# Tuning an antibody Fv against a Microviridae nonstructural protein

The surface this antibody covered was a largely nonpolar stretch of strands and a proline-rich loop, edged by polar side chains and the start of a helix. It belongs to a nonstructural protein from Microviridae sp., and the sequence shown may be just one domain of it. All structures and binding outcomes here were predicted by computer, and none came from an assay.

Target: MLMQVFSILDVKTGAFGSPFFAFNVSVAQRNVAAAVRDGESMLSKFPGDFQLFQIGSFDDGSGLLEPMVPPLAVCNVASLREVVHAS

Starting Fv: VH: QVQLVQSGSELKKPGASVRISCKASGYNIKDDSINWVRQAPGQGLEWMGWIFGAIDKPTYAQAFTGRFVFSLDTSVNTAYLQINSLEAGDTAVYYCARRTVENNKIKVYWGQGTLVTVSS VL: QSALTQPPSASGSPGQSVTISCTGTSSDIGNYNYVSWYQQHPGSAPKLIIYEVSKRASGVPDRFSGSKSGNTASLTVSGLQAEDEADYYCSSYDDSKGLVFGGGTKLTVL

This is the structural model for those sequences.
Amino acid sequence: MLMQVFSILDVKTGAFGSPFFAFNVSVAQRNVAAAVRDGESMLSKFPGDFQLFQIGSFDDGSGLLEPMVPPLAVCNVASLREVVHAS
Amino acid sequence: QVQLVQSGSELKKPGASVRISCKASGYNIKDDSINWVRQAPGQGLEWMGWIFGAIDKPTYAQAFTGRFVFSLDTSVNTAYLQINSLEAGDTAVYYCARRTVENNKIKVYWGQGTLVTVSS
Amino acid sequence: QSALTQPPSASGSPGQSVTISCTGTSSDIGNYNYVSWYQQHPGSAPKLIIYEVSKRASGVPDRFSGSKSGNTASLTVSGLQAEDEADYYCSSYDDSKGLVFGGGTKLTVL
Repeated sequence: MLMQVFSILDVKTGAFGSPFFAFNVSVAQRNVAAAVRDGESMLSKFPGDFQLFQIGSFDDGSGLLEPMVPPLAVCNVASLREVVHAS
Repeated sequence: QVQLVQSGSELKKPGASVRISCKASGYNIKDDSINWVRQAPGQGLEWMGWIFGAIDKPTYAQAFTGRFVFSLDTSVNTAYLQINSLEAGDTAVYYCARRTVENNKIKVYWGQGTLVTVSS
Repeated sequence: QSALTQPPSASGSPGQSVTISCTGTSSDIGNYNYVSWYQQHPGSAPKLIIYEVSKRASGVPDRFSGSKSGNTASLTVSGLQAEDEADYYCSSYDDSKGLVFGGGTKLTVL
């Protein structure tokens, strides 16, 4: 089975955080959105400073990691807050 | 709608420089990446590298380290490719491309291409 | 030169199926799944049609399919239509070179 690998880039440091797995991009986005809404973390406080990337995959049948080249920019973490409708 | 509009074709002599622009609309270039790809006449594609706007830090494919410079101007939502010390082998169509994901599917938006001809 | 080998041409009649091959090594297609296919009509930018070996890009009809076996990836176009006449390029991750492309296959619809 191919697991998708993600990381969050901190744009203030230029560094990618610890990788994590999700089934697909939508699940990764949902998990990050939950972390943004629930937290006292820097992710919750300054979501615009963070960018979600897909960085590769892991095949649990072969044990191979495959980097995504280049990493795929998925979304700015701030976009995962509730949508505010213009009125 | 997302669009990438590139500058017009260029005719240059060896040793000159050229700067290709790629103006984005429909999204903010600082929040995404731009890839550069070239295609020599009658040849396949070559990925040149990418730049992520929020940190303005380019990454070049190994064959394109040196004479090729990626940059951004977020105030005008535009990416740039500078090619210095042009050689005849740099004659190609140059594309900017944005690779993203929509509804769990990868989507690629391309500029229309910029022909650079290097001839003495 | 191209790191991945494609036939320079392929052809078929409307309604038929055509398969385009893309052959690499264990350093790319053999070990990896970031294999993509691009369609390019004359005078136009490339268009992504298949990624991750067999996934169709948004808006791509299901008559386009991809697979791989060993060191060879394949694009199959079934129910061939005139609009499918184009150049087709494969790409893959490579251990030492990163992202590499094939030389292209010109598909002609007779």

Numbering runs sequentially along each chain and follows no antibody scheme. Binder residues are labelled heavy or light, and each step was made on the running best and compared with it.

## The light chain beside the proline-rich loop

Step 1, light L99I, left predicted binding about the same. This CDR-L3 leucine had only grazed target V69, whereas isoleucine rested against it. Nearby, heavy W50 and heavy F52 traded some target neighbours for others. The swap apparently rearranged nonpolar packing with little net gain, and the starting design remained the running best.

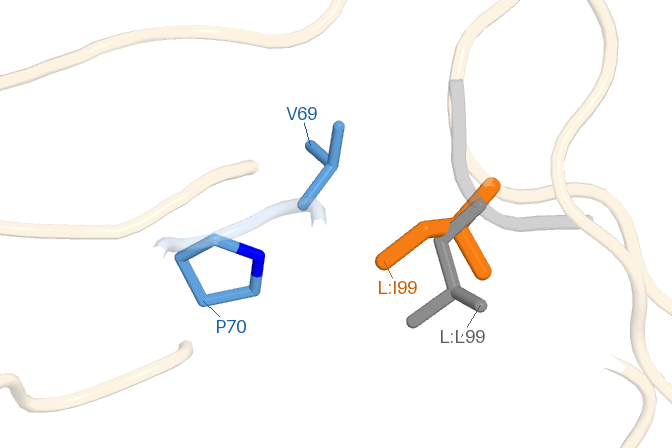
Light L99I is shown with target V69 and P70, with the old side chain gray, the new one orange and target residues blue. Dashes in these pictures mark polar contacts in a single prediction; the text follows the consensus of the predictions, so the two can differ.

Step 2, light Y32W + light N33Y, underperformed in silico and was dropped. In CDR-L1, light Y32 had lain against target E66, and light N33 had made a backbone hydrogen bond to it. The tryptophan found no lasting contact, and the new tyrosine touched E66 without that bond. Light Y34 also lost its hold on target G56. Extra aromatic bulk may have suited this acidic edge poorly, though neither mutation can be blamed alone.

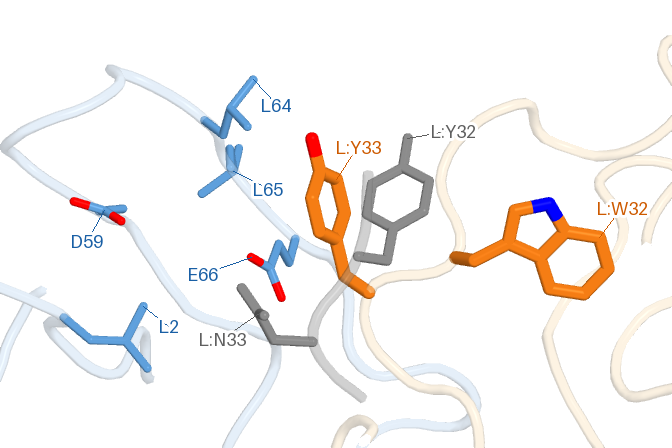
Light Y32W + light N33Y is shown with target L2, D59, L64, L65 and E66.

## The heavy chain from the prolines to the helix

In step 3, heavy R99I was predicted to diminish binding, so the arginine stayed. From the base of CDR-H3, it had hydrogen-bonded to the backbone of target P70 and pressed against P70 and L72. Isoleucine merely brushed target L72 and A73, and light Y34 lost contacts too. A short hydrocarbon side chain cannot donate a hydrogen bond to a backbone carbonyl, which probably contributed to the decline.

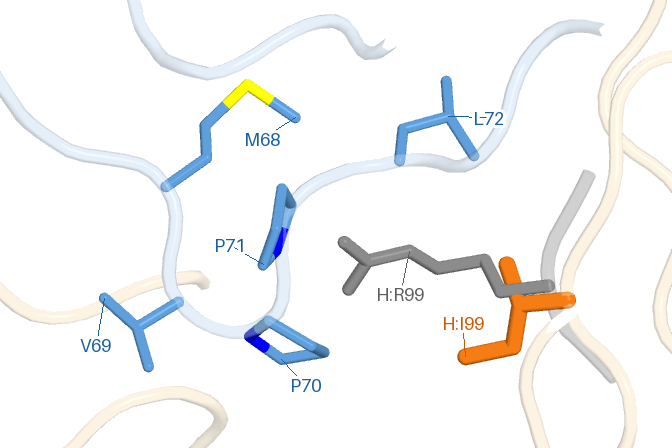
Heavy R99I is shown with target M68, V69, P70, P71 and L72.

Step 4 combined heavy S33I + heavy N104D and outperformed the starting design in silico, becoming the running best. The CDR-H1 serine had hardly reached target A73, while isoleucine settled against target F53, P70 and P71, a natural setting for a branched nonpolar side chain. Heavy D104 kept the asparagine's hydrogen bonds to target S26, though not its contacts with N24 and V25. Aspartate often suits the start of a helix, where backbone NH groups are exposed. Heavy K30 and heavy D31 also formed new hydrogen bonds to target Q51. Either mutation, or both, could have supplied the gain.

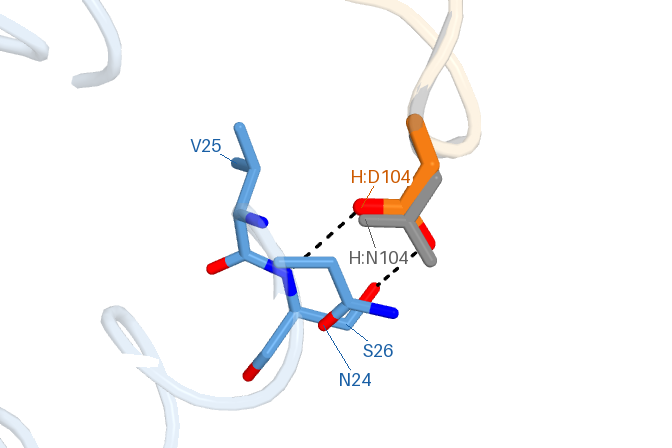
Heavy N104D is shown with target N24, V25 and S26.

With step 5, heavy R99Y, the design underperformed by a wide margin in silico, and the mutation was discarded. The hydrogen bond to the target P70 backbone disappeared, the ring scarcely met target L72, and light Y34 again lost contacts. Together with the isoleucine result, this suggested that the site favored arginine's long, flexible reach and hydrogen-bonding tip over either branched or aromatic bulk.

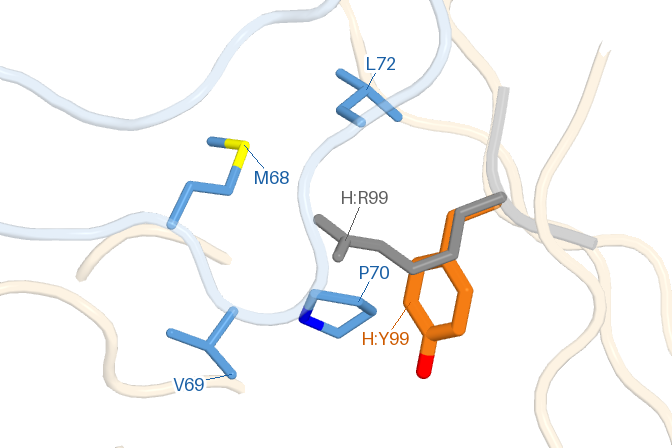
Heavy R99Y is shown with target M68, V69, P70 and L72.

Step 6, heavy N103D + heavy K107S, was predicted to boost binding, and both mutations were carried forward. Neither CDR-H3 position touched the target consistently, before or after. The only new contact was between heavy D104 and target N24. The pair made the loop more negative and may have altered its shape, but the contacts did not really explain the improvement.

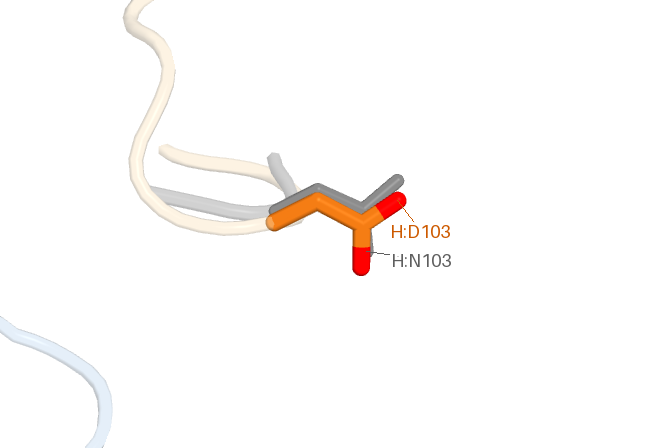
Heavy N103D is shown with no target residue close enough to be drawn.

## The heavy loops across the strands

Step 7 paired heavy A54N + heavy V101W, which underperformed in silico and was set aside. Asparagine still lay against target V11, as alanine had, and tryptophan met the same target V25, L72 and V74 as valine. Meanwhile heavy K30 and heavy D31 lost hydrogen bonds to target Q51, and heavy D31 also let go of target N76. The larger side chains reached no new partners and may have nudged the heavy chain out of position, although their separate effects were unknown.

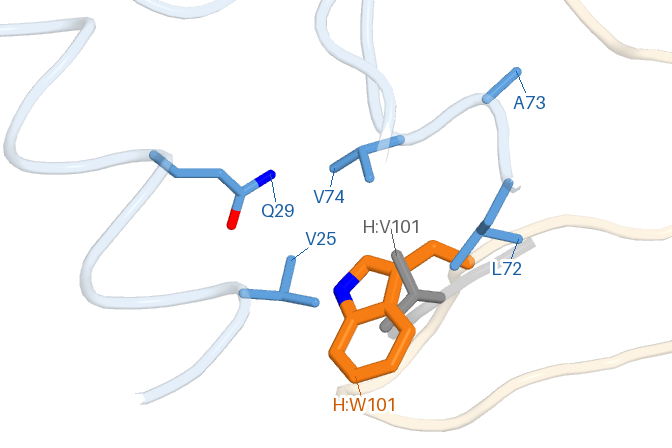
Heavy V101W is shown with target V25, Q29, L72, A73 and V74.

Predicted binding diminished in step 8, heavy D31N + heavy I33L, and neither was kept. The aspartate had hydrogen-bonded to target Q51 and N76, but asparagine only skimmed them. Leucine likewise made just glancing contact with target F53, P70 and P71, where isoleucine had sat snugly. Leucine branches farther from the backbone, so it may have fitted that patch less well despite its identical size. The accompanying mutation left this unproven.

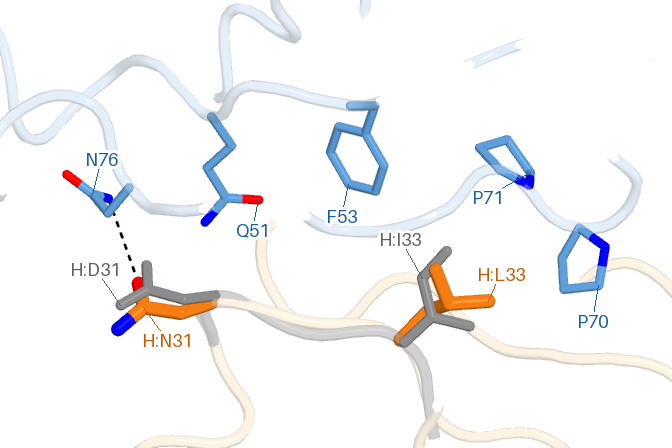
Heavy D31N + heavy I33L is shown with target Q51, F53, P70, P71 and N76.

Heavy F52L, in step 9, outperformed the running best in silico and replaced it. This CDR-H2 phenylalanine had leaned on target F16, F53 and P71. Leucine kept both aromatic partners and exchanged P71 for target L9. A smaller, more flexible side chain plausibly nestled better among these nonpolar strand residues. As the only mutation in the step, it could be credited with the gain.

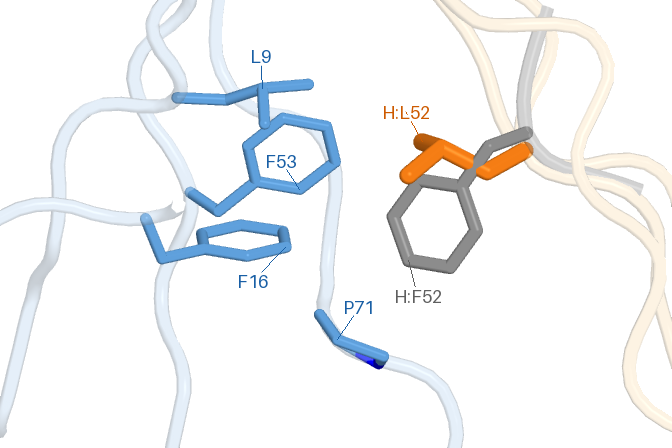
Heavy F52L is shown with target L9, F16, F53 and P71.

Step 10, heavy D31R, made no appreciable difference in silico and was not retained. The hydrogen bond to target Q51 gave way to packing against target N76, while heavy N35 reached target P70 and light N33 reached target L2. Tolerance of a charge reversal implied that the aspartate was replaceable. It also cast some suspicion on heavy I33L in step 8, although asparagine and arginine need not behave alike.

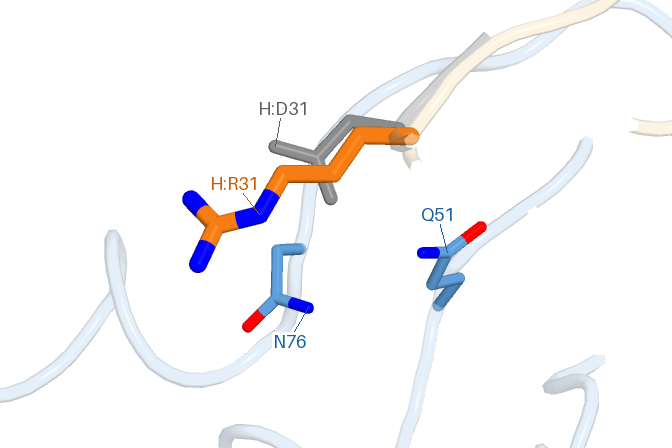
Heavy D31R is shown with target Q51 and N76.

For step 11, heavy D32S + heavy D104W, the prediction was diminished binding, leaving the running best in place. Heavy position 32 only brushed target A73 with either side chain. Heavy D104 had touched target N24 and hydrogen-bonded to the backbone of V25 and S26 and to the S26 side chain. Tryptophan kept none of this, and heavy V101 lost target V74. Losing a compact hydrogen-bond acceptor at the helix seemed the likelier cause, but it was not tested alone.

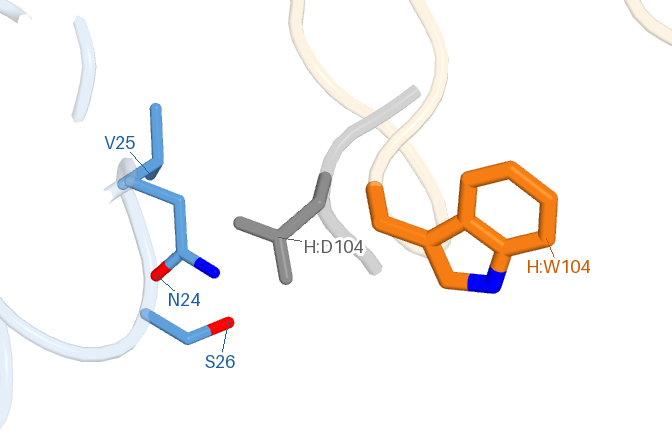
Heavy D104W is shown with target N24, V25 and S26.

## The light loops around the acidic edge

Step 12, light E52I, neither boosted nor diminished predicted binding noticeably, and the glutamate stayed. This CDR-L2 position had no persistent target contact in either form, although heavy R99 picked up packing against target L72. A nonpolar side chain presumably had nothing within reach to bury.

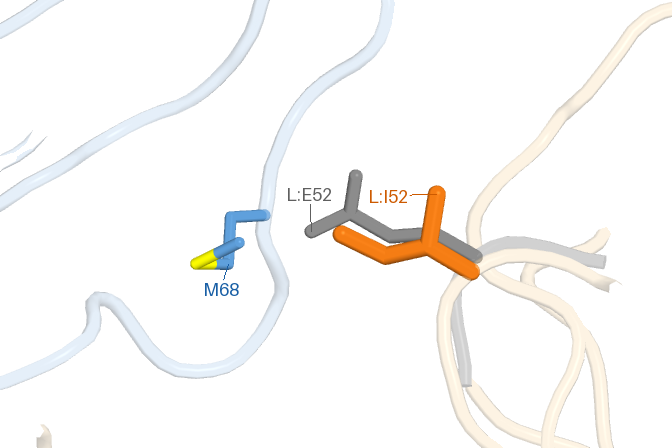
Light E52I is shown with target M68.

In step 13, light Y34N performed on a par with the running best in silico and was not adopted. The tyrosine had hydrogen-bonded to target G56, S57 and E66 and lain against G56, E66, P67 and M68. Asparagine only grazed E66 and P67, while light Y32 gained contact with P67. The contacts did not explain why so large a loss cost so little. The result also argued against blaming the earlier declines simply on lost light Y34 contacts.

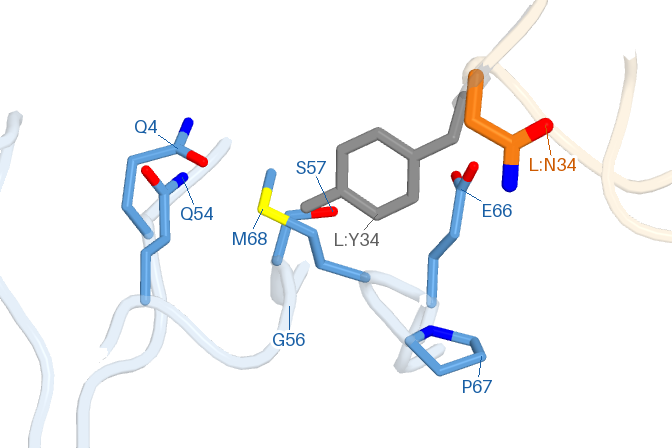
Light Y34N is shown with target Q4, Q54, G56, S57, E66, P67 and M68.

Step 14 introduced light Y32R, which was predicted to boost binding and became the running best. Tyrosine had rested on target E66, whereas arginine only skirted E66 and P67. However, light N33 added a hydrogen bond to E66, and heavy R99 gained packing on target L72, while light Y93 lost target P67. A positive charge near the glutamate may have helped in a way the tryptophan of step 2 could not, but no salt bridge was seen.

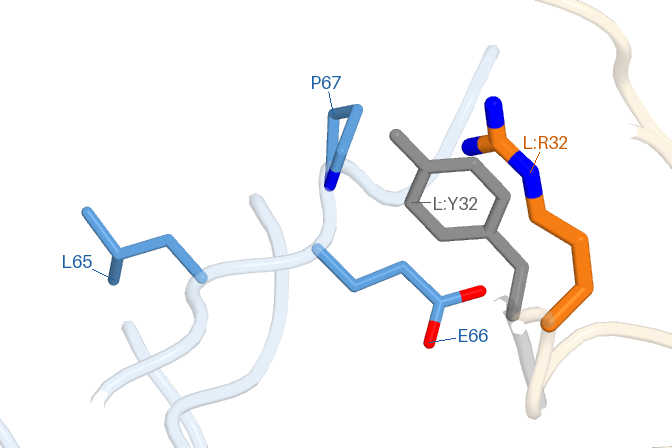
Light Y32R is shown with target L65, E66 and P67.

Step 15, light Y93F, held predicted binding roughly level, so the tyrosine remained. Both rings sat against target V69, suggesting that the hydroxyl contributed little at this CDR-L3 position.

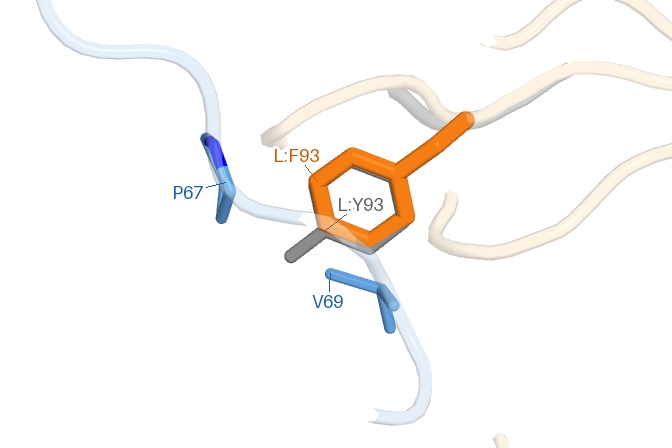
Light Y93F is shown with target P67 and V69.

## The interface as a whole

The overall best was the design from step 14, carrying heavy S33I + F52L + N103D + N104D + K107S and light Y32R. It far outperformed the starting design in silico, and its interface was predicted with confidence.

Final Fv: VH: QVQLVQSGSELKKPGASVRISCKASGYNIKDDIINWVRQAPGQGLEWMGWILGAIDKPTYAQAFTGRFVFSLDTSVNTAYLQINSLEAGDTAVYYCARRTVEDDKISVYWGQGTLVTVSS VL: QSALTQPPSASGSPGQSVTISCTGTSSDIGNRNYVSWYQQHPGSAPKLIIYEVSKRASGVPDRFSGSKSGNTASLTVSGLQAEDEADYYCSSYDDSKGLVFGGGTKLTVL

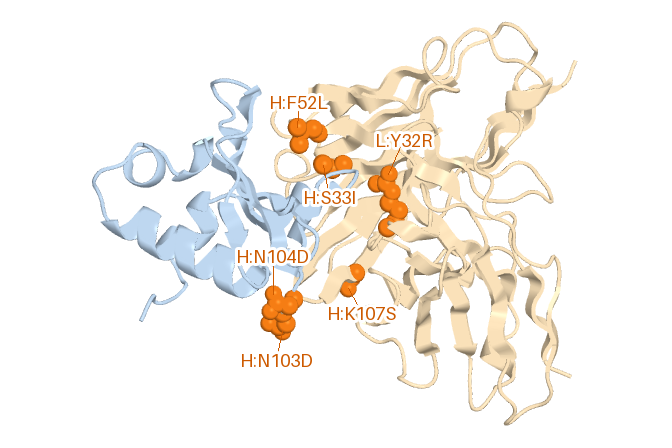
The whole final complex is shown with the target pale blue, the binder pale orange and side chains that differ from the start as orange spheres.

The predictions favored medium-sized aliphatic side chains on the target's nonpolar centre: heavy L52 against target L9, F16 and F53, and probably heavy I33 against target F53, P70 and P71. They most clearly favored arginine at heavy 99, bonding to the target's proline backbone. A small acceptor such as heavy D104 appeared to suit target V25 and S26, and light R32 was preferred near target E66. Heavy D103 + S107 helped as a pair, for unclear reasons.

The predictions argued against isoleucine or tyrosine at heavy 99. Tryptophan at heavy 101, heavy 104 or light 32 also looked worth avoiding, though each was tried only alongside another mutation. Heavy 31 and light 34, 52, 93 and 99 each tolerated a substitution, so even a position with extensive contacts was not necessarily one that predicted binding depended on.